# Varying a minibinder against a family 9 glycosyltransferase

The surface covered by the binder ran from the target's N-terminal strand, across a neighboring helix, to a patch of helices and loops from later in the chain. The target was a glycosyltransferase family 9 protein from a Verrucomicrobiota bacterium, and the binder had 93 residues.

Target sequence: MTHRLMYNPHLHTNQMFEAMVESLTRDPSVLPTFDFTPAANQPLAGFRPSLSEVAEINALLQRENPRIGSAPLILLNPNASDLLPLRRWPPLRYVQLARRLLERYSDLFIGFTGAPAEAAPNNRLADEVGSDRVIRLAGKTTLRQVLVLYTRSEILVTNDSGPAHFASMTPIRVVTLFGPETPALFAARSPNATALWAGIACSPCVNAYNNRQSVCRNNLCMQAITVDDVFEKVTHIYDSLKRSTSGN

Starting binder: GHWYLEVDVDKVRQVMYQELANFGFTDKDDAKEMKDLIVEYAKSGRLTEDMERRVEKLLAKIGLPGVEPVAYVNAVLGSFLYEAAQYVKVRHS

A model of the two together, with the target as the first chain:
Amino acid sequence: MTHRLMYNPHLHTNQMFEAMVESLTRDPSVLPTFDFTPAANQPLAGFRPSLSEVAEINALLQRENPRIGSAPLILLNPNASDLLPLRRWPPLRYVQLARRLLERYSDLFIGFTGAPAEAAPNNRLADEVGSDRVIRLAGKTTLRQVLVLYTRSEILVTNDSGPAHFASMTPIRVVTLFGPETPALFAARSPNATALWAGIACSPCVNAYNNRQSVCRNNLCMQAITVDDVFEKVTHIYDSLKRSTSGN
Amino acid sequence: GHWYLEVDVDKVRQVMYQELANFGFTDKDDAKEMKDLIVEYAKSGRLTEDMERRVEKLLAKIGLPGVEPVAYVNAVLGSFLYEAAQYVKVRHS
């Protein structure tokens, strides 16, 4: 069923957002005026796993790659929602990113995460990296266990909104790649979240006006985000984390 | 003419329940209760103490005790808005 709600483009930018929330109510025919103001800066989420939960994740990591021990781990989630596959950063670029990070940091491990259905394509990317410091994690954790994994890991890099928002419940640093949608409206509001967006002329192409329709050929907006761009951001964050843990 | 938003309500609702399932809620009644709490939070701008207790109880049922209620509802809401945006169109008549 399609509903029509009056829209005034001169008032404010989140009327689309308000319409989506109103659609979840029993009687969405009334246009609401929300005083919805999400916290501008969310406090750092404080999820704290038990010692036994940490031990279980470490055992899983050890089983999947016996070389890992307590080594630092960066997570890559290269998957995209079926709802808008134009959001997918080219999968080979995740491989190139992984190779460069492993070359830069001799003690680092790279983990590929995802749902069980994503395991086969993720495992192919892990094989393509060609390193003994890669861990195949797709489909191997419960929902709670992935939170524990995030607390054990340094950085998550993804183009998928679900994992990025889910990770915001933990202190992990998240680098989220945006193409068709603007990070101004959709980025996680965690102090540990970072958005990368090329901002090319055809982006955002999925927005409130939707009349331009998302017929962007071959997701050029995502392709404008280079491996160098992501590598620079990730290494900047990682080096900052290493300075903090070294103390002074 | 005038501007209006054309909303595919059925698809938007489907996205919310899909996100709730992705975030751990596969039981239909529990997902509906969580959805109602998220909607109330979005409209009022806060979780009351009663709402927090209800979120905590639901989170315990899906194996997520100790996750902060505000963090969880913000995460689901943010992901929902991102995924559902494609089903809201700006039209001119």
């Amino acid at each position: 069923m399609t509903h029509r709600l009056m829209y005034n483009p001169h008032l404010h930018t989140n009327q689309m957002f308000e319409a989506m929330v109103e659609s979840l109510t029993r009687d969405p025919s009334v246009l609401p005026t929300f005083d919805f103001t999400p916290a501008a800066n969310q406090p750092l989420a404080g999820f704290r796993p038990s010692l036994s939960e940490v031990a279980e994740i470490n055992a899983l990591l050890q089983r999947e790659n016996p070389r890992i021990g307590s080594a630092p781990l960066i997570l890559l989630n290269p998957n995209a929602s079926d709802l808008l596959p134009l959001r997918r950063w080219p999968p080979l670029r995740y491989v190139q990113l992984a190779r460069r990070l492993l070359e830069r940091y001799s003690d680092l491990f790279i983990g590929f995460t995802g749902a069980p259905a994503e395991a086969a394509p993720n495992n192919r990317l892990a094989d393509e990296v060609g390193s003994d410091r890669v861990i195949r994690l797709a489909g191997k954790t419960t929902l709670r266990q992935v939170l524990v994994l995030y607390t054990r890991s340094e950085i998550l890099v993804t183009n998928d909104s679900g994992p990025a928002h889910f990770a915001s419940m933990t202190p992990i640093r998240v680098v989220t790649l945006f193409g068709p949608e603007t990070p101004a409206l959709f980025a996680a509001r965690s102090p540990n979240a970072t958005a990368l967006w090329a901002g090319i002329a055809c982006s955002p192409c999925v927005n409130a006006y939707n009349n331009r329709q998302s017929v962007c050929r071959n997701n050029l907006c995502m392709q404008a985000i280079t491996v160098d761009d992501v590598f620079e951001k990730v290494t900047h964050i990682y080096d900052s984390l290493k300075r903090s843990t070294s103390g002074n | 003419g005038h501007w209006y938003l054309e909303v595919d309500v059925d698809k938007v609702r489907q996205v919310m329940y899909q996100e709730l399932a992705n975030f751990g809620f596969t039981d239909k009644d529990d997902a509906k209760e969580m959805k109602d709490l998220i909607v109330e939070y979005a409209k009022s701008g806060r979780l009351t103490e009663d709402m927090e207790r209800r979120v905590e109880k639901l989170l315990a049922k899906i194996g997520l005790p100790g996750v902060e209620p505000v963090a969880y509802v913000n995460a689901v809401l943010g992901s929902f808005l991102y995924e559902a945006a494609q089903y809201v169109k700006v039209r001119h008549s």

All structures and effects on binding were computed, and none was measured. Each variant was built on, and compared with, the working design, meaning the best so far. Mutated residues always belong to the binder, and the partners they touch to the target.

## Variant 1

R13D replaced an arginine that hydrogen-bonded to the target backbone at Ser23 and Thr25. A75T enlarged an alanine lying against His165 and Met169, and Y82Q removed a ring contacting Arg87, Glu181 and Phe186, among others. The predicted effect on binding was a reduction.

Asp13 formed a salt bridge with Arg26, Thr75 added Phe166, and Gln82 hydrogen-bonded to Asp160 and His165. These gains may not have offset the lost backbone bonds and ring contacts.

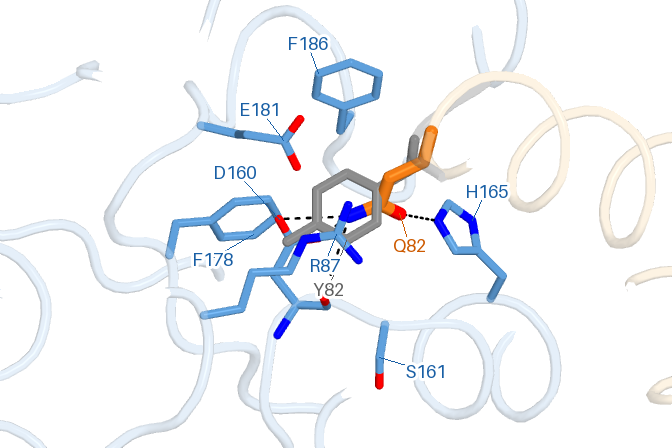
Y82Q near target Arg87, Asp160, His165 and Phe186, with the old side chain gray, the new one orange and target residues blue. These views use one predicted model apiece and draw its polar contacts as dashes; the text goes by what most predictions agree on, which may be fewer bonds.

## Variant 2

W3I removed a tryptophan resting on the target's Tyr7 and Pro9, while A75R put a long, charged side chain beside His165 and Met169. The variant was predicted to associate far less readily.

No reliable bound arrangement emerged. Lost aromatic packing or crowding at position 75 could have been responsible.

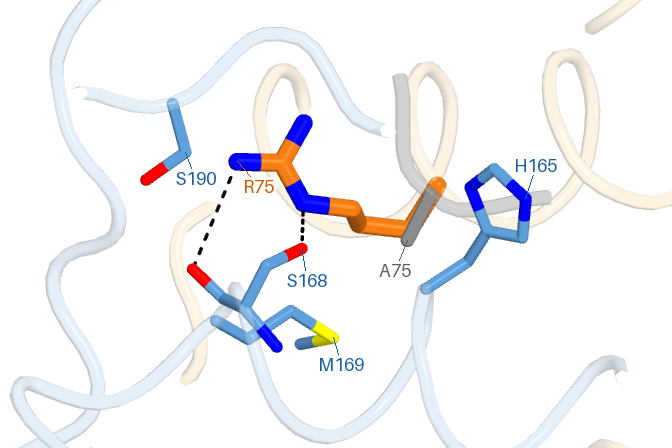
A75R beside target His165, Ser168 and Met169.

## Variant 3

E6F altered a strand residue touching the target's Thr2, and S79G removed a side chain touching His165. Once both were made, the modelled interaction was severely undermined.

The binder could not be placed with confidence. Glycine may have destabilized its fourth helix, though the phenylalanine could also have contributed.

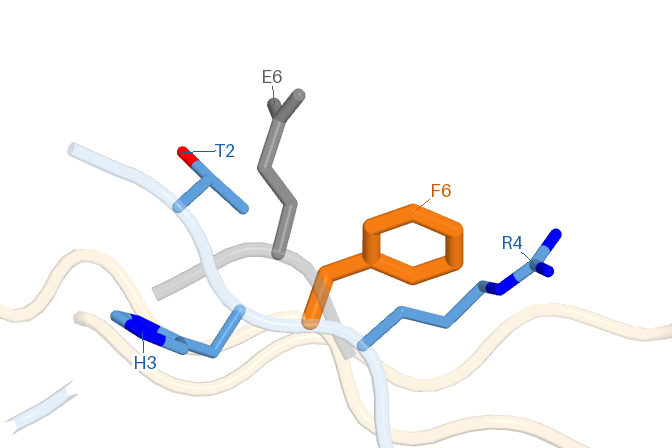
E6F beside target Thr2, His3 and Arg4.

## Variant 4

G24P and R91Q changed residues that only grazed the target's Leu143 and Asn211, respectively. There was reason to expect weaker binding.

Neither new residue held a steady contact. Binder Pro65 lost its backbone bond to target Arg144, suggesting that the new proline had shifted nearby parts of the binder.

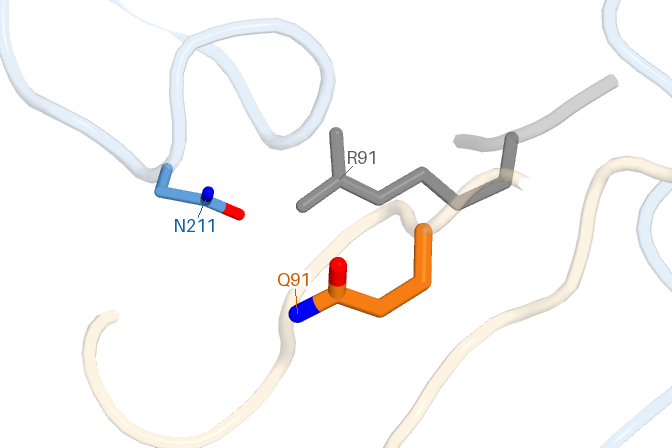
R91Q near target Asn211.

## Variant 5

R13H again replaced the arginine bonded to Ser23 and Thr25, and P65D changed a loop proline whose backbone bonded to the target's Arg144. The computed effect was favorable, and this became the working design.

His13 kept the Ser23 bond and lay against Leu24. Asp65 kept the backbone bond and added a salt bridge with Arg144, a plausible but unisolated source of the gain.

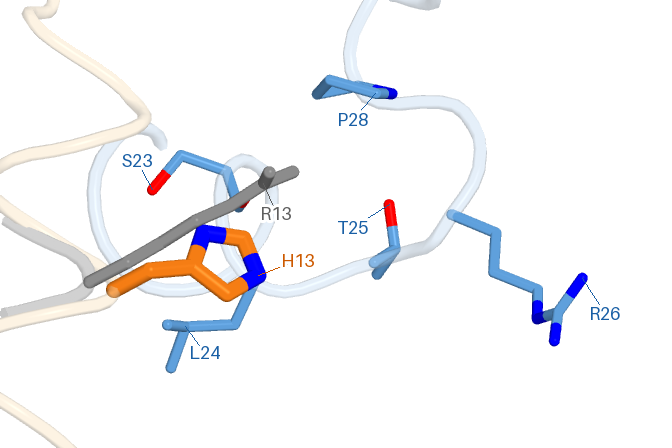
R13H beside target Ser23, Leu24 and Thr25.

## Variant 6

V9I enlarged a valine that touched the target's His3 and Ser23 and shared a backbone bond with Met1. F23Q replaced a ring resting on Phe166. The result was a reduction in predicted binding.

Ile9 lost the Met1 bond, while Gln23 touched Phe166 and Leu143. A polar amide probably suited these hydrophobic partners poorly, although the lost bond may also have mattered.

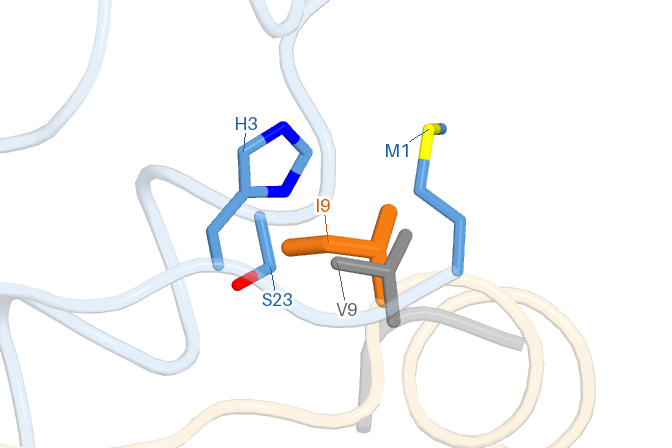
V9I among target Met1, His3 and Ser23.

## Variant 7

V39L lengthened a side chain touching the target's Leu24, and D65A removed the charge paired with Arg144. This variant was expected to associate about as readily as the working design and was not kept.

Leu39 moved to Val21, and Ala65 retained the backbone bond. The salt bridge therefore seemed dispensable, unless the leucine compensated.

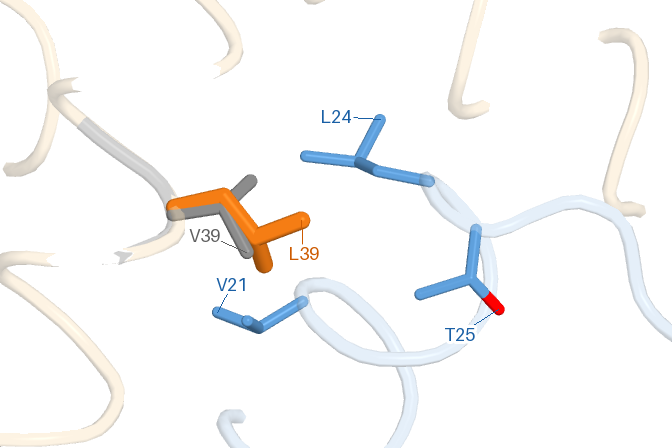
V39L near target Val21, Leu24 and Thr25.

## Variant 8

W3F and L5F changed strand residues that both touched the target's Tyr7, and A42W enlarged an alanine facing Val21 and Phe36. Together they undermined the predicted interaction.

Phe3 lost Pro9, while Phe5 and Trp42 gained neighbors. Binder Leu77 and Leu81 both lost target Phe36, so the bulky tryptophan may have displaced useful packing.

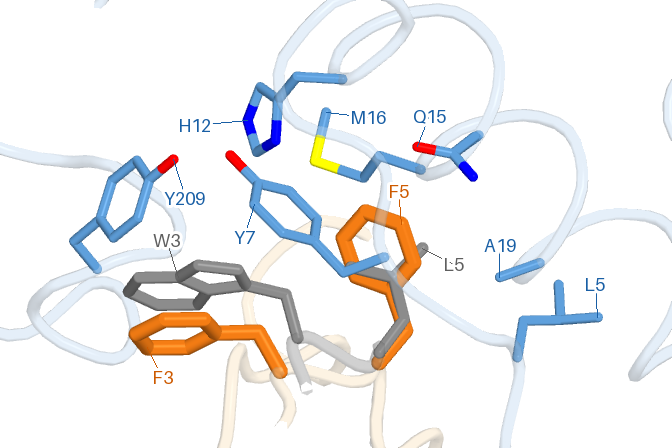
L5F and W3F near target Leu5, Tyr7, His12, Gln15 and Met16.

## Variant 9

W3L removed the ring on the target's Tyr7 and Pro9, Y72W enlarged one on Met169, and V90N replaced a valine touching Tyr7, Ala208 and Tyr209. Much weaker binding was to be expected.

Trp72 kept Met169, but Leu3 lost Pro9 and its backbone bond to Tyr7, and Asn90 lost Tyr209. Loosened strand pairing was a plausible cause.

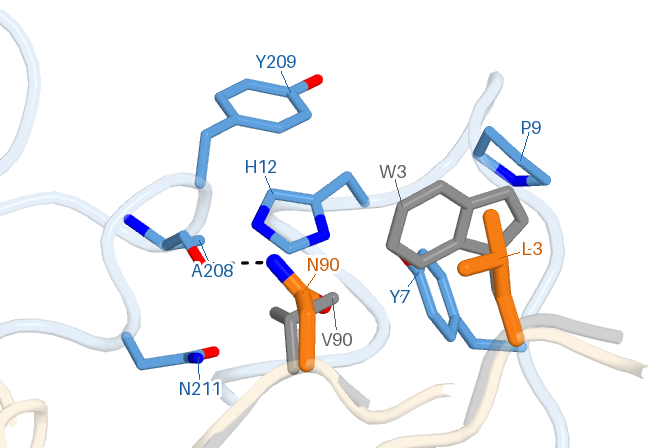
V90N and W3L around target Tyr7, Pro9, Ala208 and Tyr209.

## Variant 10

A75I added a branched side chain against the target's His165 and Met169. L81Q made polar a leucine lying among Phe17, Met20 and Phe36. The computed effect was strongly unfavorable.

The complex had no dependable structure. Burying an amide among hydrophobic groups is usually costly, and position 75 may have lacked room for isoleucine.

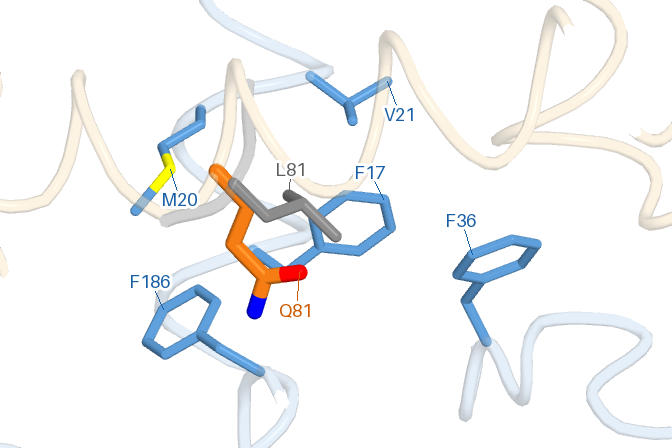
L81Q among target Phe17, Met20 and Phe36.

## Variant 11

Y82S shrank the tyrosine contacting the target's Arg87, Ser161, Glu181 and Phe186, while R91K changed a residue with no lasting contact. Predicted binding improved, and both mutations were carried forward.

Ser82 bonded to Arg87 through both backbone and side chain and still touched Phe186, whereas Lys91 remained unengaged. The ring was apparently unnecessary. Holding Arg87, which glutamine had failed to do, may have mattered more.

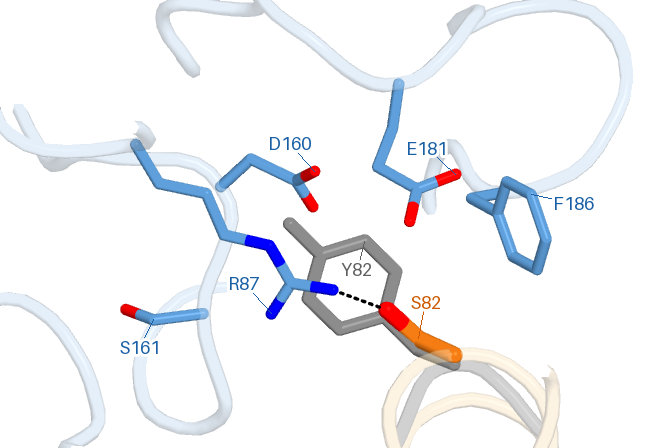
Y82S near target Arg87, Glu181 and Phe186.

## Variant 12

Y4D replaced a tyrosine lying against the target's Arg4. E6G removed a glutamate that touched Thr2 and, in this working design, paired with Arg4. Modelled association was about as ready as before, so neither was retained.

Gly6 made only faint contact, while Asp4 took over the salt bridge, perhaps balancing the loss.

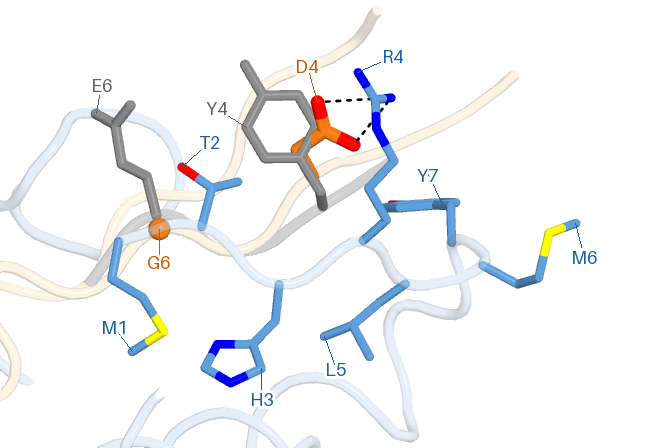
Y4D and E6G along the target strand containing Thr2, His3 and Arg4.

## Variant 13

H13R restored arginine where histidine had touched the target's Ser23 and Leu24. G63L changed a glycine whose backbone bonded to Arg144, and E83D shortened an acid paired with Arg87. The predicted interaction was strengthened, giving a new working design.

Arg13 regained the Thr25 backbone bond, while Leu63 and Asp83 kept their links to the arginines. Binder Leu77 and Leu81 recovered contact with target Phe36. The fit may have improved overall, but no single mutation could be credited.

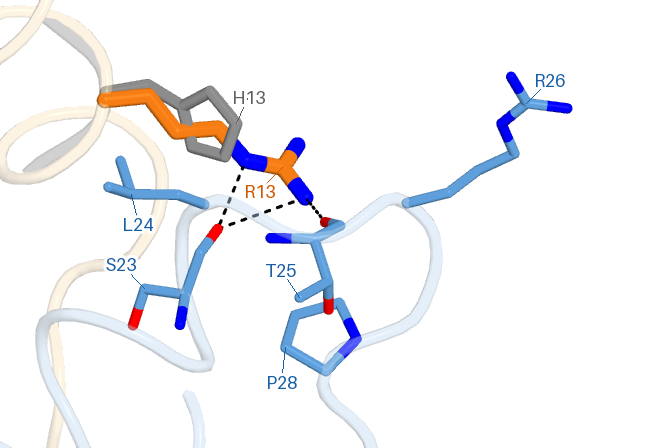
H13R near target Ser23, Thr25 and Arg26.

## Variant 14

V39H, L63Y and S79N enlarged residues contacting the target's Leu24, Arg144 and His165, respectively. The expectation was weaker binding.

His39 gained a hydrogen bond to Thr25, and the other two kept their partners. Binder Arg13 shifted from Thr25 to Arg26 and Asp27, but the contacts offered no clear explanation.

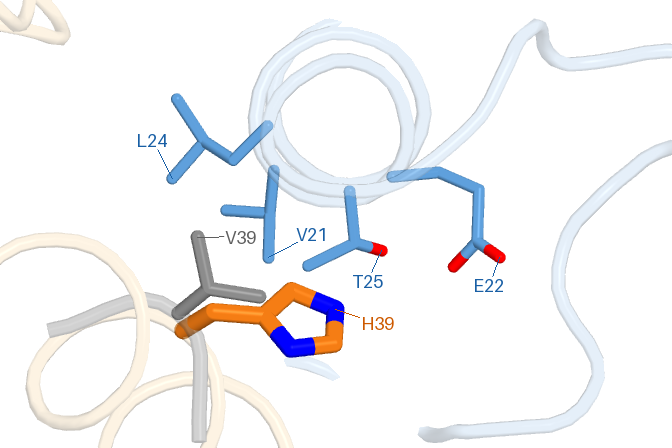
V39H near target Val21, Leu24 and Thr25.

## Variant 15

K32Q removed a positive charge close to the target's Arg26, and A85Y enlarged an alanine touching Met20, Phe186 and Arg212. The predicted effect was essentially null, and the working design stood.

Gln32 held no steady contact. Tyr85 reached Met16, Phe17 and Val206 but left Met20, as did binder Ala84, so gains and losses may have canceled.

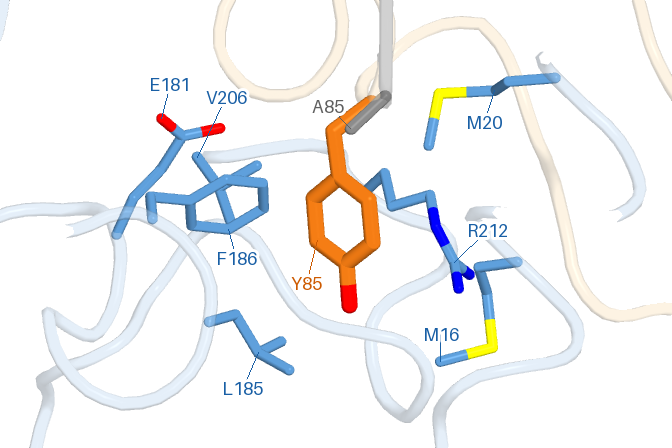
A85Y among target Met16, Met20, Phe186, Val206 and Arg212.

## Variant 16

F23M replaced the ring on the target's Phe166 and Met169, and V90N again changed the valine touching Tyr7, Ala208 and Tyr209. The computed effect was neutral, and neither was kept.

Met23 preserved a hydrophobic contact with Phe166. Asn90 lost Tyr209 but hydrogen-bonded to Tyr7, Ala208, Asn211 and Arg212. Its tolerance here suggested that W3L or Y72W had contributed to variant 9's decline.

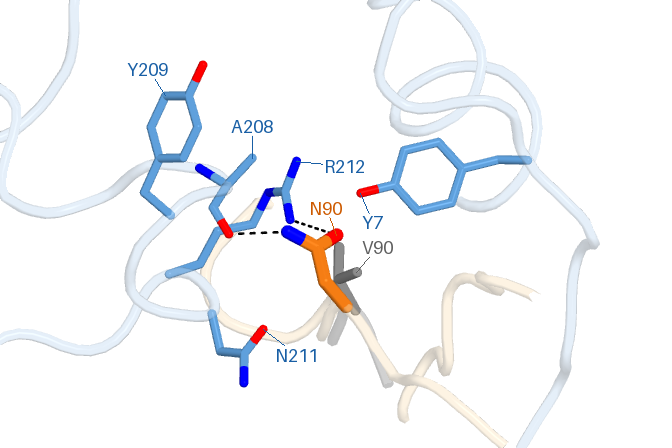
V90N near target Tyr7, Ala208, Asn211 and Arg212.

## The final design

Variant 13 was the best overall, with a confidently modelled interface and far better predicted binding than the start. It carried G63L, P65D, Y82S, E83D and R91K, with position 13 back to arginine.

Final binder: GHWYLEVDVDKVRQVMYQELANFGFTDKDDAKEMKDLIVEYAKSGRLTEDMERRVEKLLAKILLDGVEPVAYVNAVLGSFLSDAAQYVKVKHS

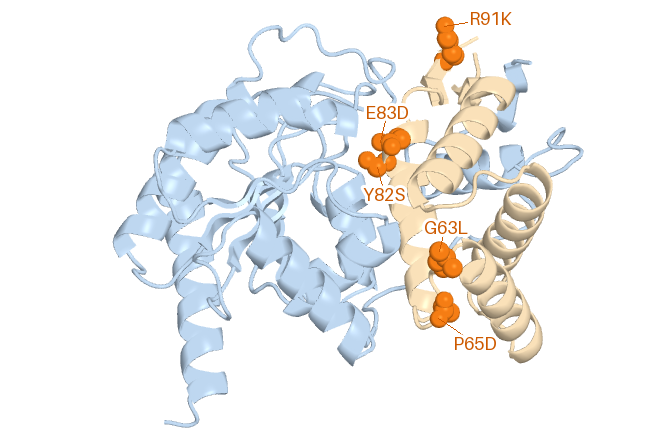
The final complex, with the target pale blue, the binder pale orange and side chains differing from the start as orange spheres.

## What this target wants

The predictions favored backbone pairing between the binder's first strand and the target's N-terminus, with binder Trp3 covering target Tyr7 and Pro9. They also favored hydrophobic side chains at binder positions 42, 80 and 81 against target Phe17, Met20, Val21, Leu24 and Phe36, and phenylalanine or methionine at position 23 against target Phe166.

Among polar contacts, the favored binder had Arg13 bonding to the target backbone, Ser82 and Asp83 engaging target Arg87, and the backbone of positions 63 and 65 holding target Arg144.

Replacing binder Trp3 or Ser79, enlarging Ala75, or making Leu81 polar always accompanied poorer predictions. These changes came with other mutations, so they are tentative things to avoid. Extra bulk and extra contacts did not reliably improve predicted binding.